# Variants of a nanobody against a plasmid stabilization system protein

The target was a plasmid stabilization system protein from Rhodobacterales.

Target sequence: MKVIITQTAEDSLEEIYRYKCEYSVAHADDFLSNIYAFTTDNLSVFPRLGRVYNPERGLFRLIYAKAFNIYYTIREQEVFVLFIIDGSISLNQELADPKVPLPEF

Starting nanobody, numbered sequentially along the chain: QVQLVESGGGMVQPGGSLRLSCAASGFTVGDSDMHWVRRAPGKGPEWVSTIYGDGGSTYYADSVKGRFTISRDNAKNTLYLQMNSLKPEDTALYYCAKIDYDSYDDPYVPAYWGQGTQVTVSS

Co-folded model of the target and the binder:
């Protein structure tokens, strides 16, 4: 199954990357490489590996490294990754609210 | 030591049926999310079906929906795939898989696969 990393997911991942670079650029680079591979390799073969997070929106959540929430949807046999959010900072409340619009993709 | 052994493959004509089995050891099938994945000649792995450990909810790829049924027998610790109305495009090596994923654990996600069982649909 094709996995598409949307611009909103790229933007949210860039915010995490910038934060991690303040501690170690090498660690931030490894993190970026590893989370991309984790997301694409697993969801291309196991699109249901993530659990339903918001059934009304068709939104799934897959957690990486105990803290990083990968939000995605499945449409027309493709996986669309919408956000990657550091759950230790706790911004997930926006995605849980059914009134908050999802990005277009 | 997680071990998965697939069986029940073979040659059938179009429209035929097969039931694949996946004998599991080293874990409890009923407590785990279990998957069927197939690999056609010269192609990458294609997801077929999932059964969740909690609640036993089942899901299917569009290409097999209505023709294939995933199930399990917890007493035998065995996963099944009932395949009906088989088509030539179902020809593949079929694997059962356990993904050792926990949403709160290690970022490394070990996948356990059997050796696969060959399904060939031809006239």
């Amino acid at each position: 199954m094709k996995v598409i990393i949307t611009q909103t997911a790229e933007d949210s991942l860039e915010e995490i990357y910038r934060y991690k670079c303040e501690y170690s650029v090498a660690h931030a680079d490894d993190f970026l490489s590893n989370i991309y591979a984790f997301t694409t390799d697993n969801l291309s073969v196991f699109p249901r590996l993530g659990r339903v997070y918001n059934p009304e929106r068709g939104l799934f959540r897959l957690i990486y490294a105990k803290a990083f929430n990968i939000y995605y949807t499945i449409r027309e046999q493709e996986v669309f990754v919408l956000f990657i959010i550091d759950g230790s900072i706790s911004l997930n409340q926006e995605l849980a609210d059914p009134k908050v619009p999802l990005p277009e993709f | 030591q997680v071990q998965l052994v697939e069986s029940g493959g073979g040659m059938v004509q179009p429209g035929g049926s097969l039931r694949l089995s996946c004998a599991a050891s080293g874990f409890t099938v009923g407590d785990s999310d279990m998957h069927w994945v197939r690999r056609a000649p010269g192609k990458g792995p294609e997801w077929v079906s999932t059964i969740y450990g909690d609640g036993g909810s089942t899901y299917y790829a569009d290409s097999v929906k209505g023709r294939f049924t995933i199930s399990r027998d917890n007493a035998k610790n065995t996963l099944y795939l009932q395949m009906n109305s088989l088509k030539p495009e179902d020809t593949a090596l079929y694997y059962c898989a356990k993904i050792d994923y926990d949403s709160y654990d290690d970022p490394y996600v070990p996948a356990y696969w059997g050796q696969g069982t060959q399904v060939t649909v031809s006239s």

All structures and binding effects described here were computed, and none was measured.

Step 1. T50D replaced a CDR2 threonine that grazed target Arg48. Predicted binding after this change deteriorated, and the complex could not be modelled with confidence. An aspartate near an arginine looks attractive, but it may have cost more to strip of water than any charge pairing returned.

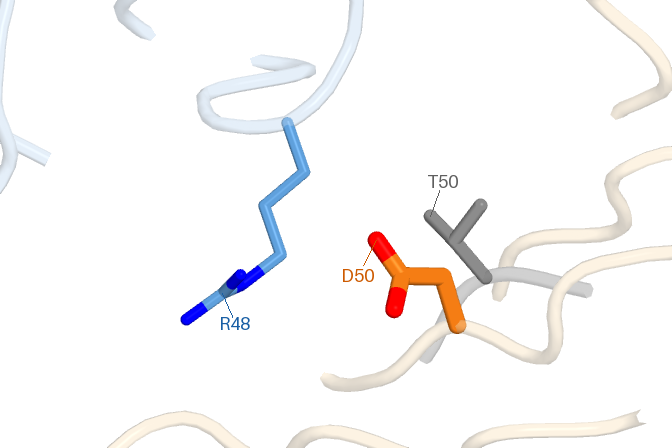
T50D beside target Arg48, with the old side chain gray, the new one orange and the target's residues blue. In every panel, a dashed line is a polar contact in that particular model; the text counts only contacts that most of the models share.

Step 2. D33R, Y52W and Y104L came together. Binder Asp33 had formed a salt bridge with target Arg51, while binder Tyr52 lay against that arginine and hydrogen-bonded to the target's Arg48 backbone. Binder Tyr104 only brushed target Lys66. All told, the variant was predicted to bind more weakly. No reliable pose emerged; repulsion between the new arginine and target Arg51 was one plausible contributor.

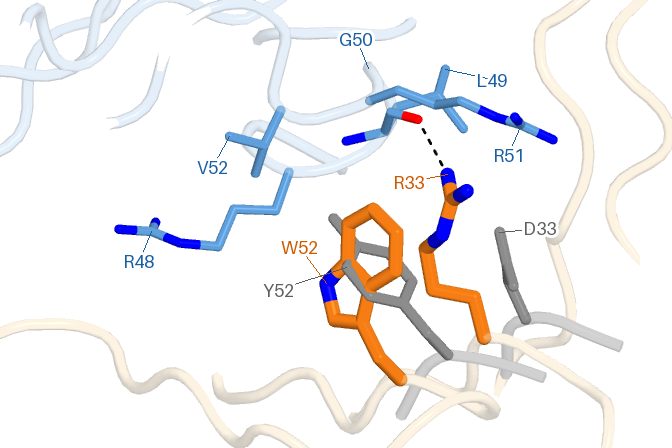
Y52W and D33R with target Arg48, Leu49, Gly50, Arg51 and Val52.

Step 3. Y104D, D106G and V109G altered CDR3, where Tyr104 and Asp106 skimmed target Lys66 and Val109 rested on target Phe38. In silico, affinity was about the same, and the start remained the running best. Binder Asp104 and Gly106 made only glancing contacts, Gly109 made no lasting one, and Tyr101 lost its hydrogen bond to the target's Ile63 backbone. Either the lost interactions mattered little here or the changes offset one another.

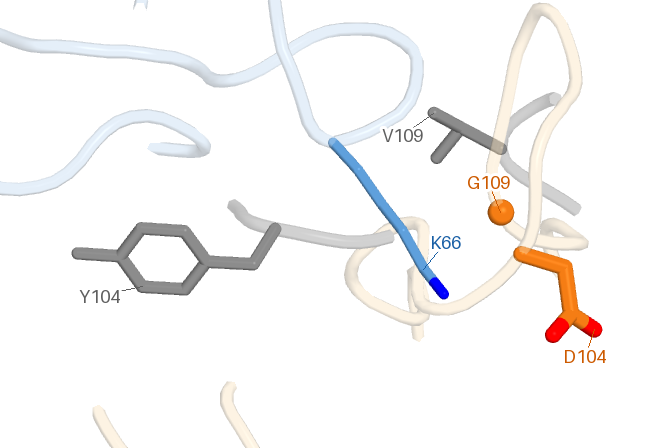
Y104D and V109G with target Lys66, the old binder superposed on the new pose.

Step 4. T50Y put an aromatic ring in place of the threonine at the edge of target Arg48. Predicted affinity was compromised, and the binder could not be placed reliably. Tyrosine was probably too large for the space.

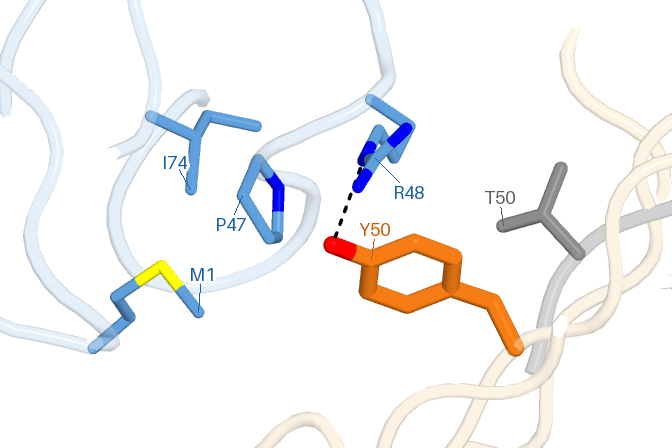
T50Y with target Met1, Pro47, Arg48 and Ile74.

Step 5. T50V, S103G and P107G changed that same threonine, a CDR3 serine lying against target Ile63, and a proline resting on target Tyr64 and Ala65. Carrying all three, the binder formed a stronger predicted interaction and became the running best. Its Val50 packed against target Arg48, and its Gly103 made a main-chain hydrogen bond with the backbone of target Lys66. Binder Tyr101, Tyr104 and Trp113 gained packing against target Phe38, Lys66 and Val45, respectively. Valine may have suited the arginine's aliphatic stem while the glycines let the loop resettle, but the credit could not be divided.

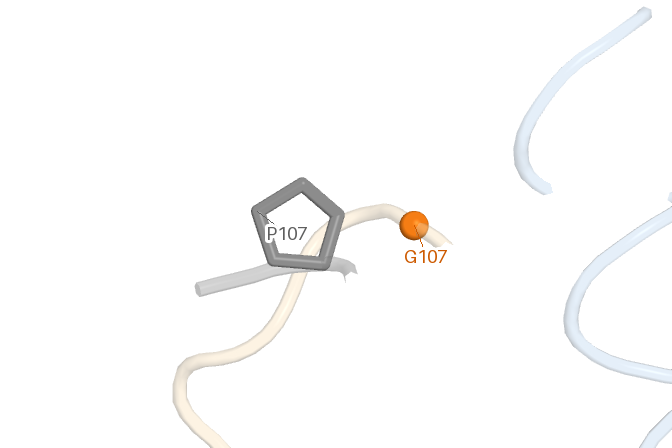
P107G, with the old binder superposed on the new pose and no target residue near enough to draw.

Step 6. Y52M, Y101N and G103L were combined. Binder Tyr52 had hydrogen-bonded to the target backbone at Arg48 and Gly50 and leaned on Arg51. Binder Tyr101 sat among target Phe38, Leu49, Leu62 and Ile63, bonding to the last one's backbone, and binder Gly103 bonded to target Lys66. The mutant was expected to bind less avidly than the running best. Its Met52 and Asn101 barely reached the target, Leu103 held no stable contact, and Asp54 lost its salt bridge to target Arg51. Losing aromatic packing and backbone bonds together probably explained the decline.

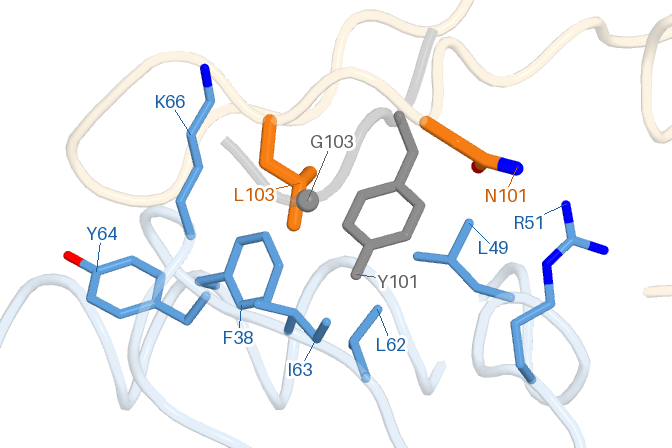
Y101N and G103L with target Phe38, Leu49, Arg51, Leu62, Ile63, Tyr64 and Lys66.

Step 7. Y52S, D106W and V109L replaced the tyrosine bonded to target Arg48 and Gly50, an aspartate grazing target Ala65, and a valine against target Phe38 and Asn42. Computed binding deteriorated sharply, leaving no trustworthy pose. Removal of the tyrosine, added bulk in CDR3, or both could have been responsible.

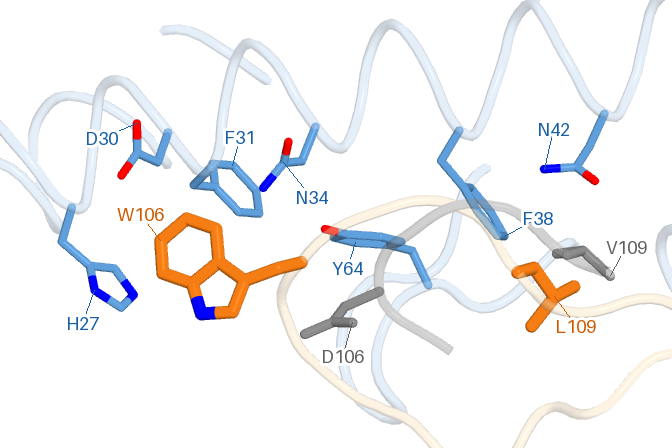
V109L and D106W with target His27, Asp30, Phe31, Asn34, Phe38, Asn42 and Tyr64.

Step 8. Y104W enlarged the CDR3 ring lying against target Lys66. Overall, the variant was predicted to bind about as well as the running best, and it was not kept. Tryptophan preserved the lysine contact, while binder Ile99 lost its packing against target Leu49. The larger ring apparently offered no net benefit.

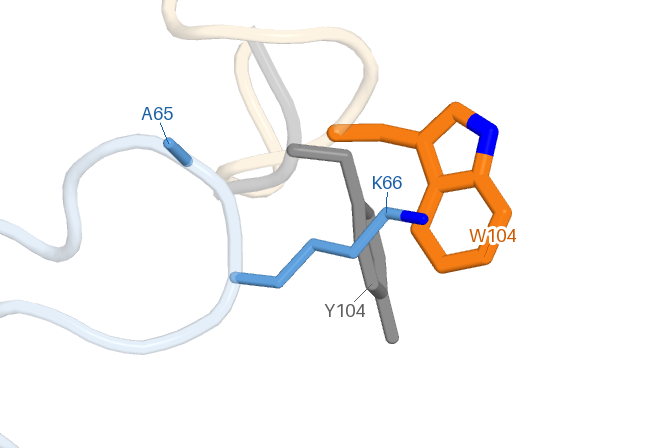
Y104W with target Ala65 and Lys66.

Step 9. Y52F removed just the hydroxyl from the tyrosine that bonded to the target backbone at Arg48 and Gly50 and lay against Arg51. In silico, this lowered affinity. Phenylalanine made neither bond, lost the packing and merely brushed target Arg48. This isolated change suggested that the hydroxyl both gripped the backbone and held the ring in place.

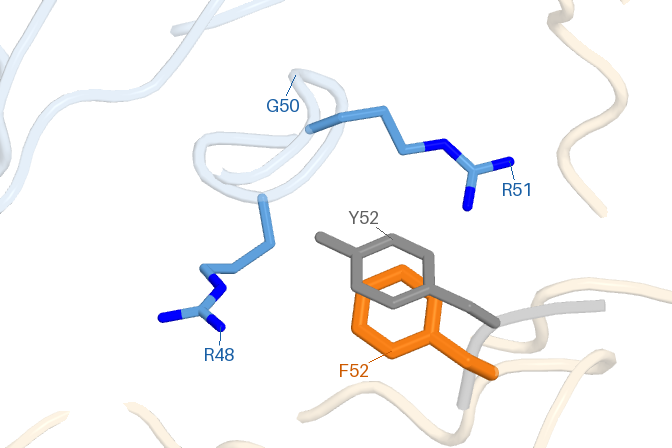
Y52F with target Arg48, Gly50 and Arg51.

Step 10. I99V shortened a CDR3 side chain that touched target Phe46 and Leu49. Predicted affinity improved, and the change was carried forward. Valine kept only the Phe46 contact, and binder Pro45 came off target Val45. The smaller side chain may have fitted with less strain, though the contacts alone did not explain the gain.

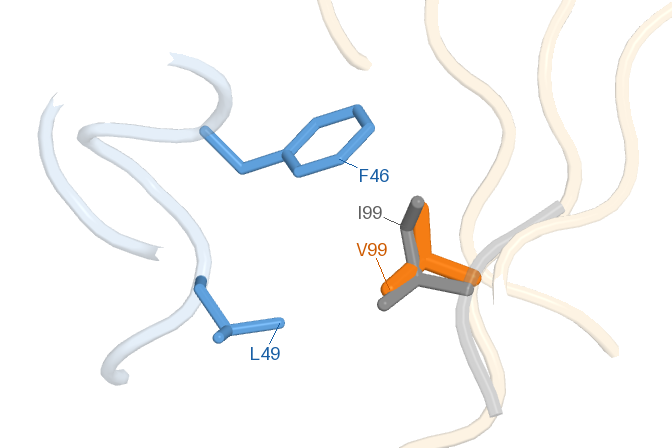
I99V with target Phe46 and Leu49.

Step 11. A97W replaced the alanine at the base of CDR3 that sat against target Phe46. With tryptophan there, the modelled interaction was far weaker than that of the running best. No dependable pose was found. Since a methyl group already reached the phenylalanine, an indole probably left it no room.

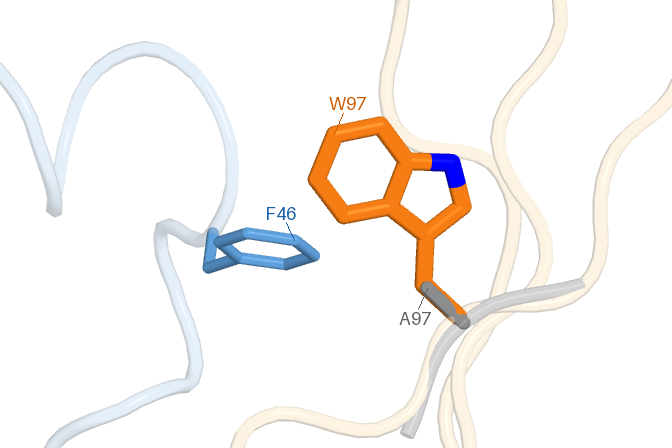
A97W with target Phe46, the variant superposed on the earlier design's pose.

Step 12. Y104F took the hydroxyl off the tyrosine resting on target Lys66. The mutant was expected to bind much as the running best did, and it was set aside. The ring still met the lysine, and binder Pro45 regained target Val45. Unlike the hydroxyl of binder Tyr52, this one seemed dispensable.

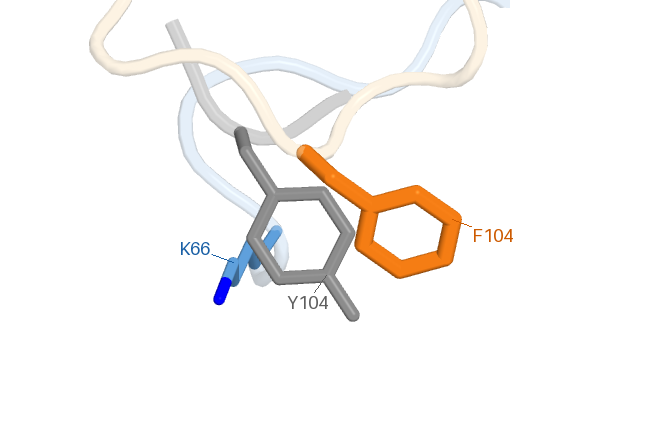
Y104F with target Lys66.

Step 13. H35W, V99F and Y101L changed the histidine and valine touching target Phe46, along with the tyrosine that met target Leu49, Leu62 and Ile63. All told, the variant was predicted to bind far more weakly. Both new rings reached target Phe46 and Leu49, but binder Leu101 had no persistent contact, and binder Gly103 lost its bond to target Lys66. Extra bulk may have displaced CDR3 just as the loop lost its tyrosine anchor.

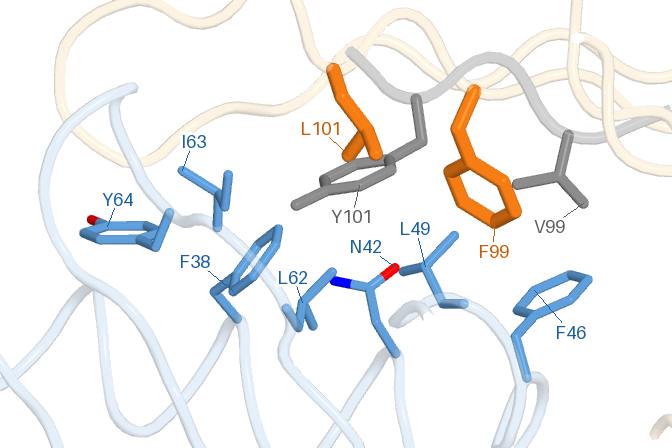
Y101L and V99F with target Phe38, Asn42, Phe46, Leu49, Leu62, Ile63 and Tyr64.

Step 14. Y104Q exchanged the ring against target Lys66 for a flexible, neutral amide. In silico, this raised affinity, and the variant became the running best. Glutamine only grazed the lysine, so no new contact accounted for the result. A polar side chain may simply have sat more comfortably at this margin of the interface than an aromatic one.

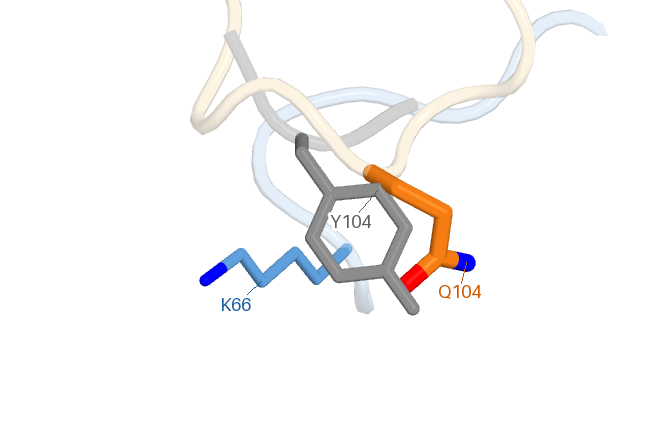
Y104Q with target Lys66.

Step 15. V50I, D54G and G103R replaced the valine against target Arg48, an aspartate by now only skimming target Arg51, and the glycine bonded to target Lys66. Predicted affinity was compromised. Binder Ile50 retained its packing, but Gly54 and Arg103 made no lasting contact, and Tyr101 and Val109 lost some of theirs. New bonds from binder Asp102 to target Arg51 and from binder Gln104 to the target's Ile63 backbone evidently did not compensate. Losing the CDR3 glycine may have reshaped the loop, although that change was not tested alone.

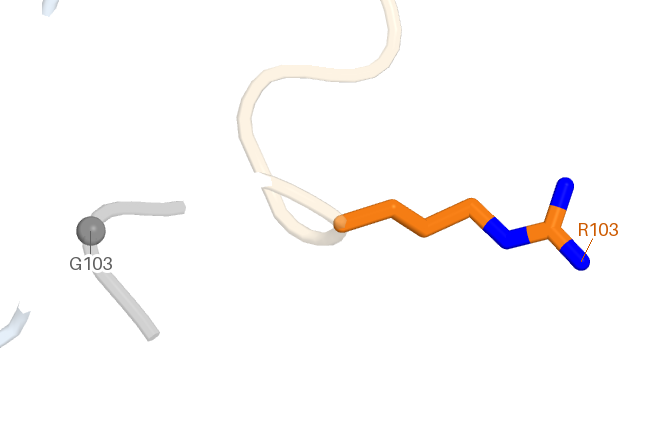
G103R, with the old binder superposed on the new pose and no target residue within drawing range.

Step 16. H35A removed the CDR1 imidazole that lay against target Phe46. The mutant was expected to bind far less avidly than the running best, and it yielded no convincing pose. Alanine probably left a gap in the wall around the phenylalanine.

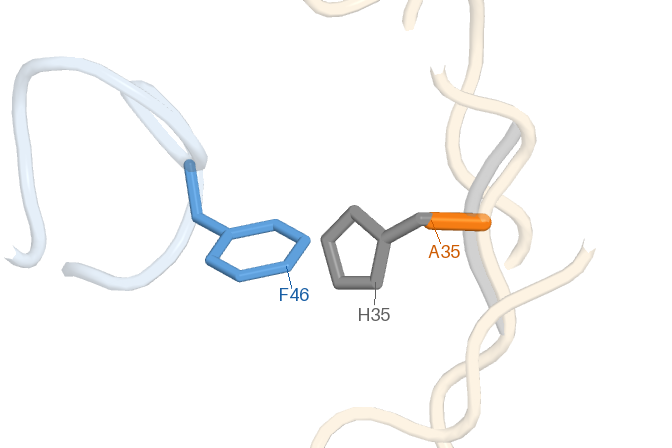
H35A with target Phe46, the variant superposed on the earlier design's pose.

The best design overall came from step 14 and carried T50V, I99V, S103G, Y104Q and P107G. It was predicted to bind far better than the start, with moderate confidence in its modelled interface.

Final sequence: QVQLVESGGGMVQPGGSLRLSCAASGFTVGDSDMHWVRRAPGKGPEWVSVIYGDGGSTYYADSVKGRFTISRDNAKNTLYLQMNSLKPEDTALYYCAKVDYDGQDDGYVPAYWGQGTQVTVSS

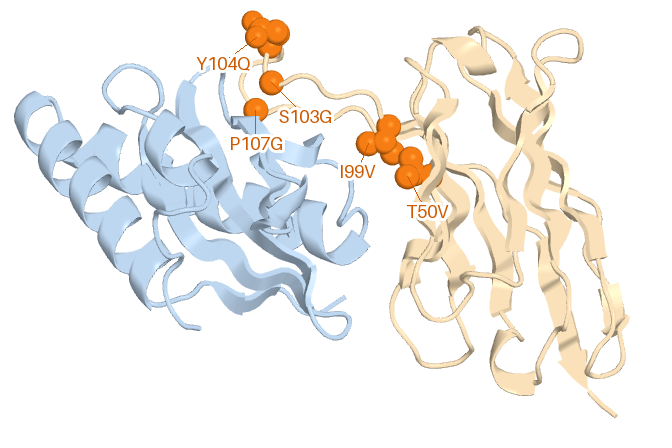
The whole final complex, with the target pale blue, the binder pale orange and side chains that differ from the start as orange spheres.

The predictions favored a binder that cradled target Phe46 with His35, Ala97, Val99 and Trp113. Size appeared decisive there: histidine was preferred to alanine at 35, alanine to tryptophan at 97, and valine to isoleucine at 99. Around target Arg48, they favored binder Trp47, Tyr59, a compact uncharged residue such as valine at 50, and Tyr52 with its hydroxyl on the target backbone.

Further along CDR3, the favored design laid Tyr101 across target Phe38, Leu49, Leu62 and Ile63, with Val109 as a seemingly less essential neighbor. It had glutamine rather than a ring at 104, and glycines at 103 and 107, though these were supported only as part of a group. The predictions argued against aspartate or tyrosine at binder position 50, removal of the Tyr52 hydroxyl, and crowding or hollowing out the pocket for target Phe46. More tentatively, since these changes came in combinations, they also disfavored replacing binder Tyr101 or Gly103.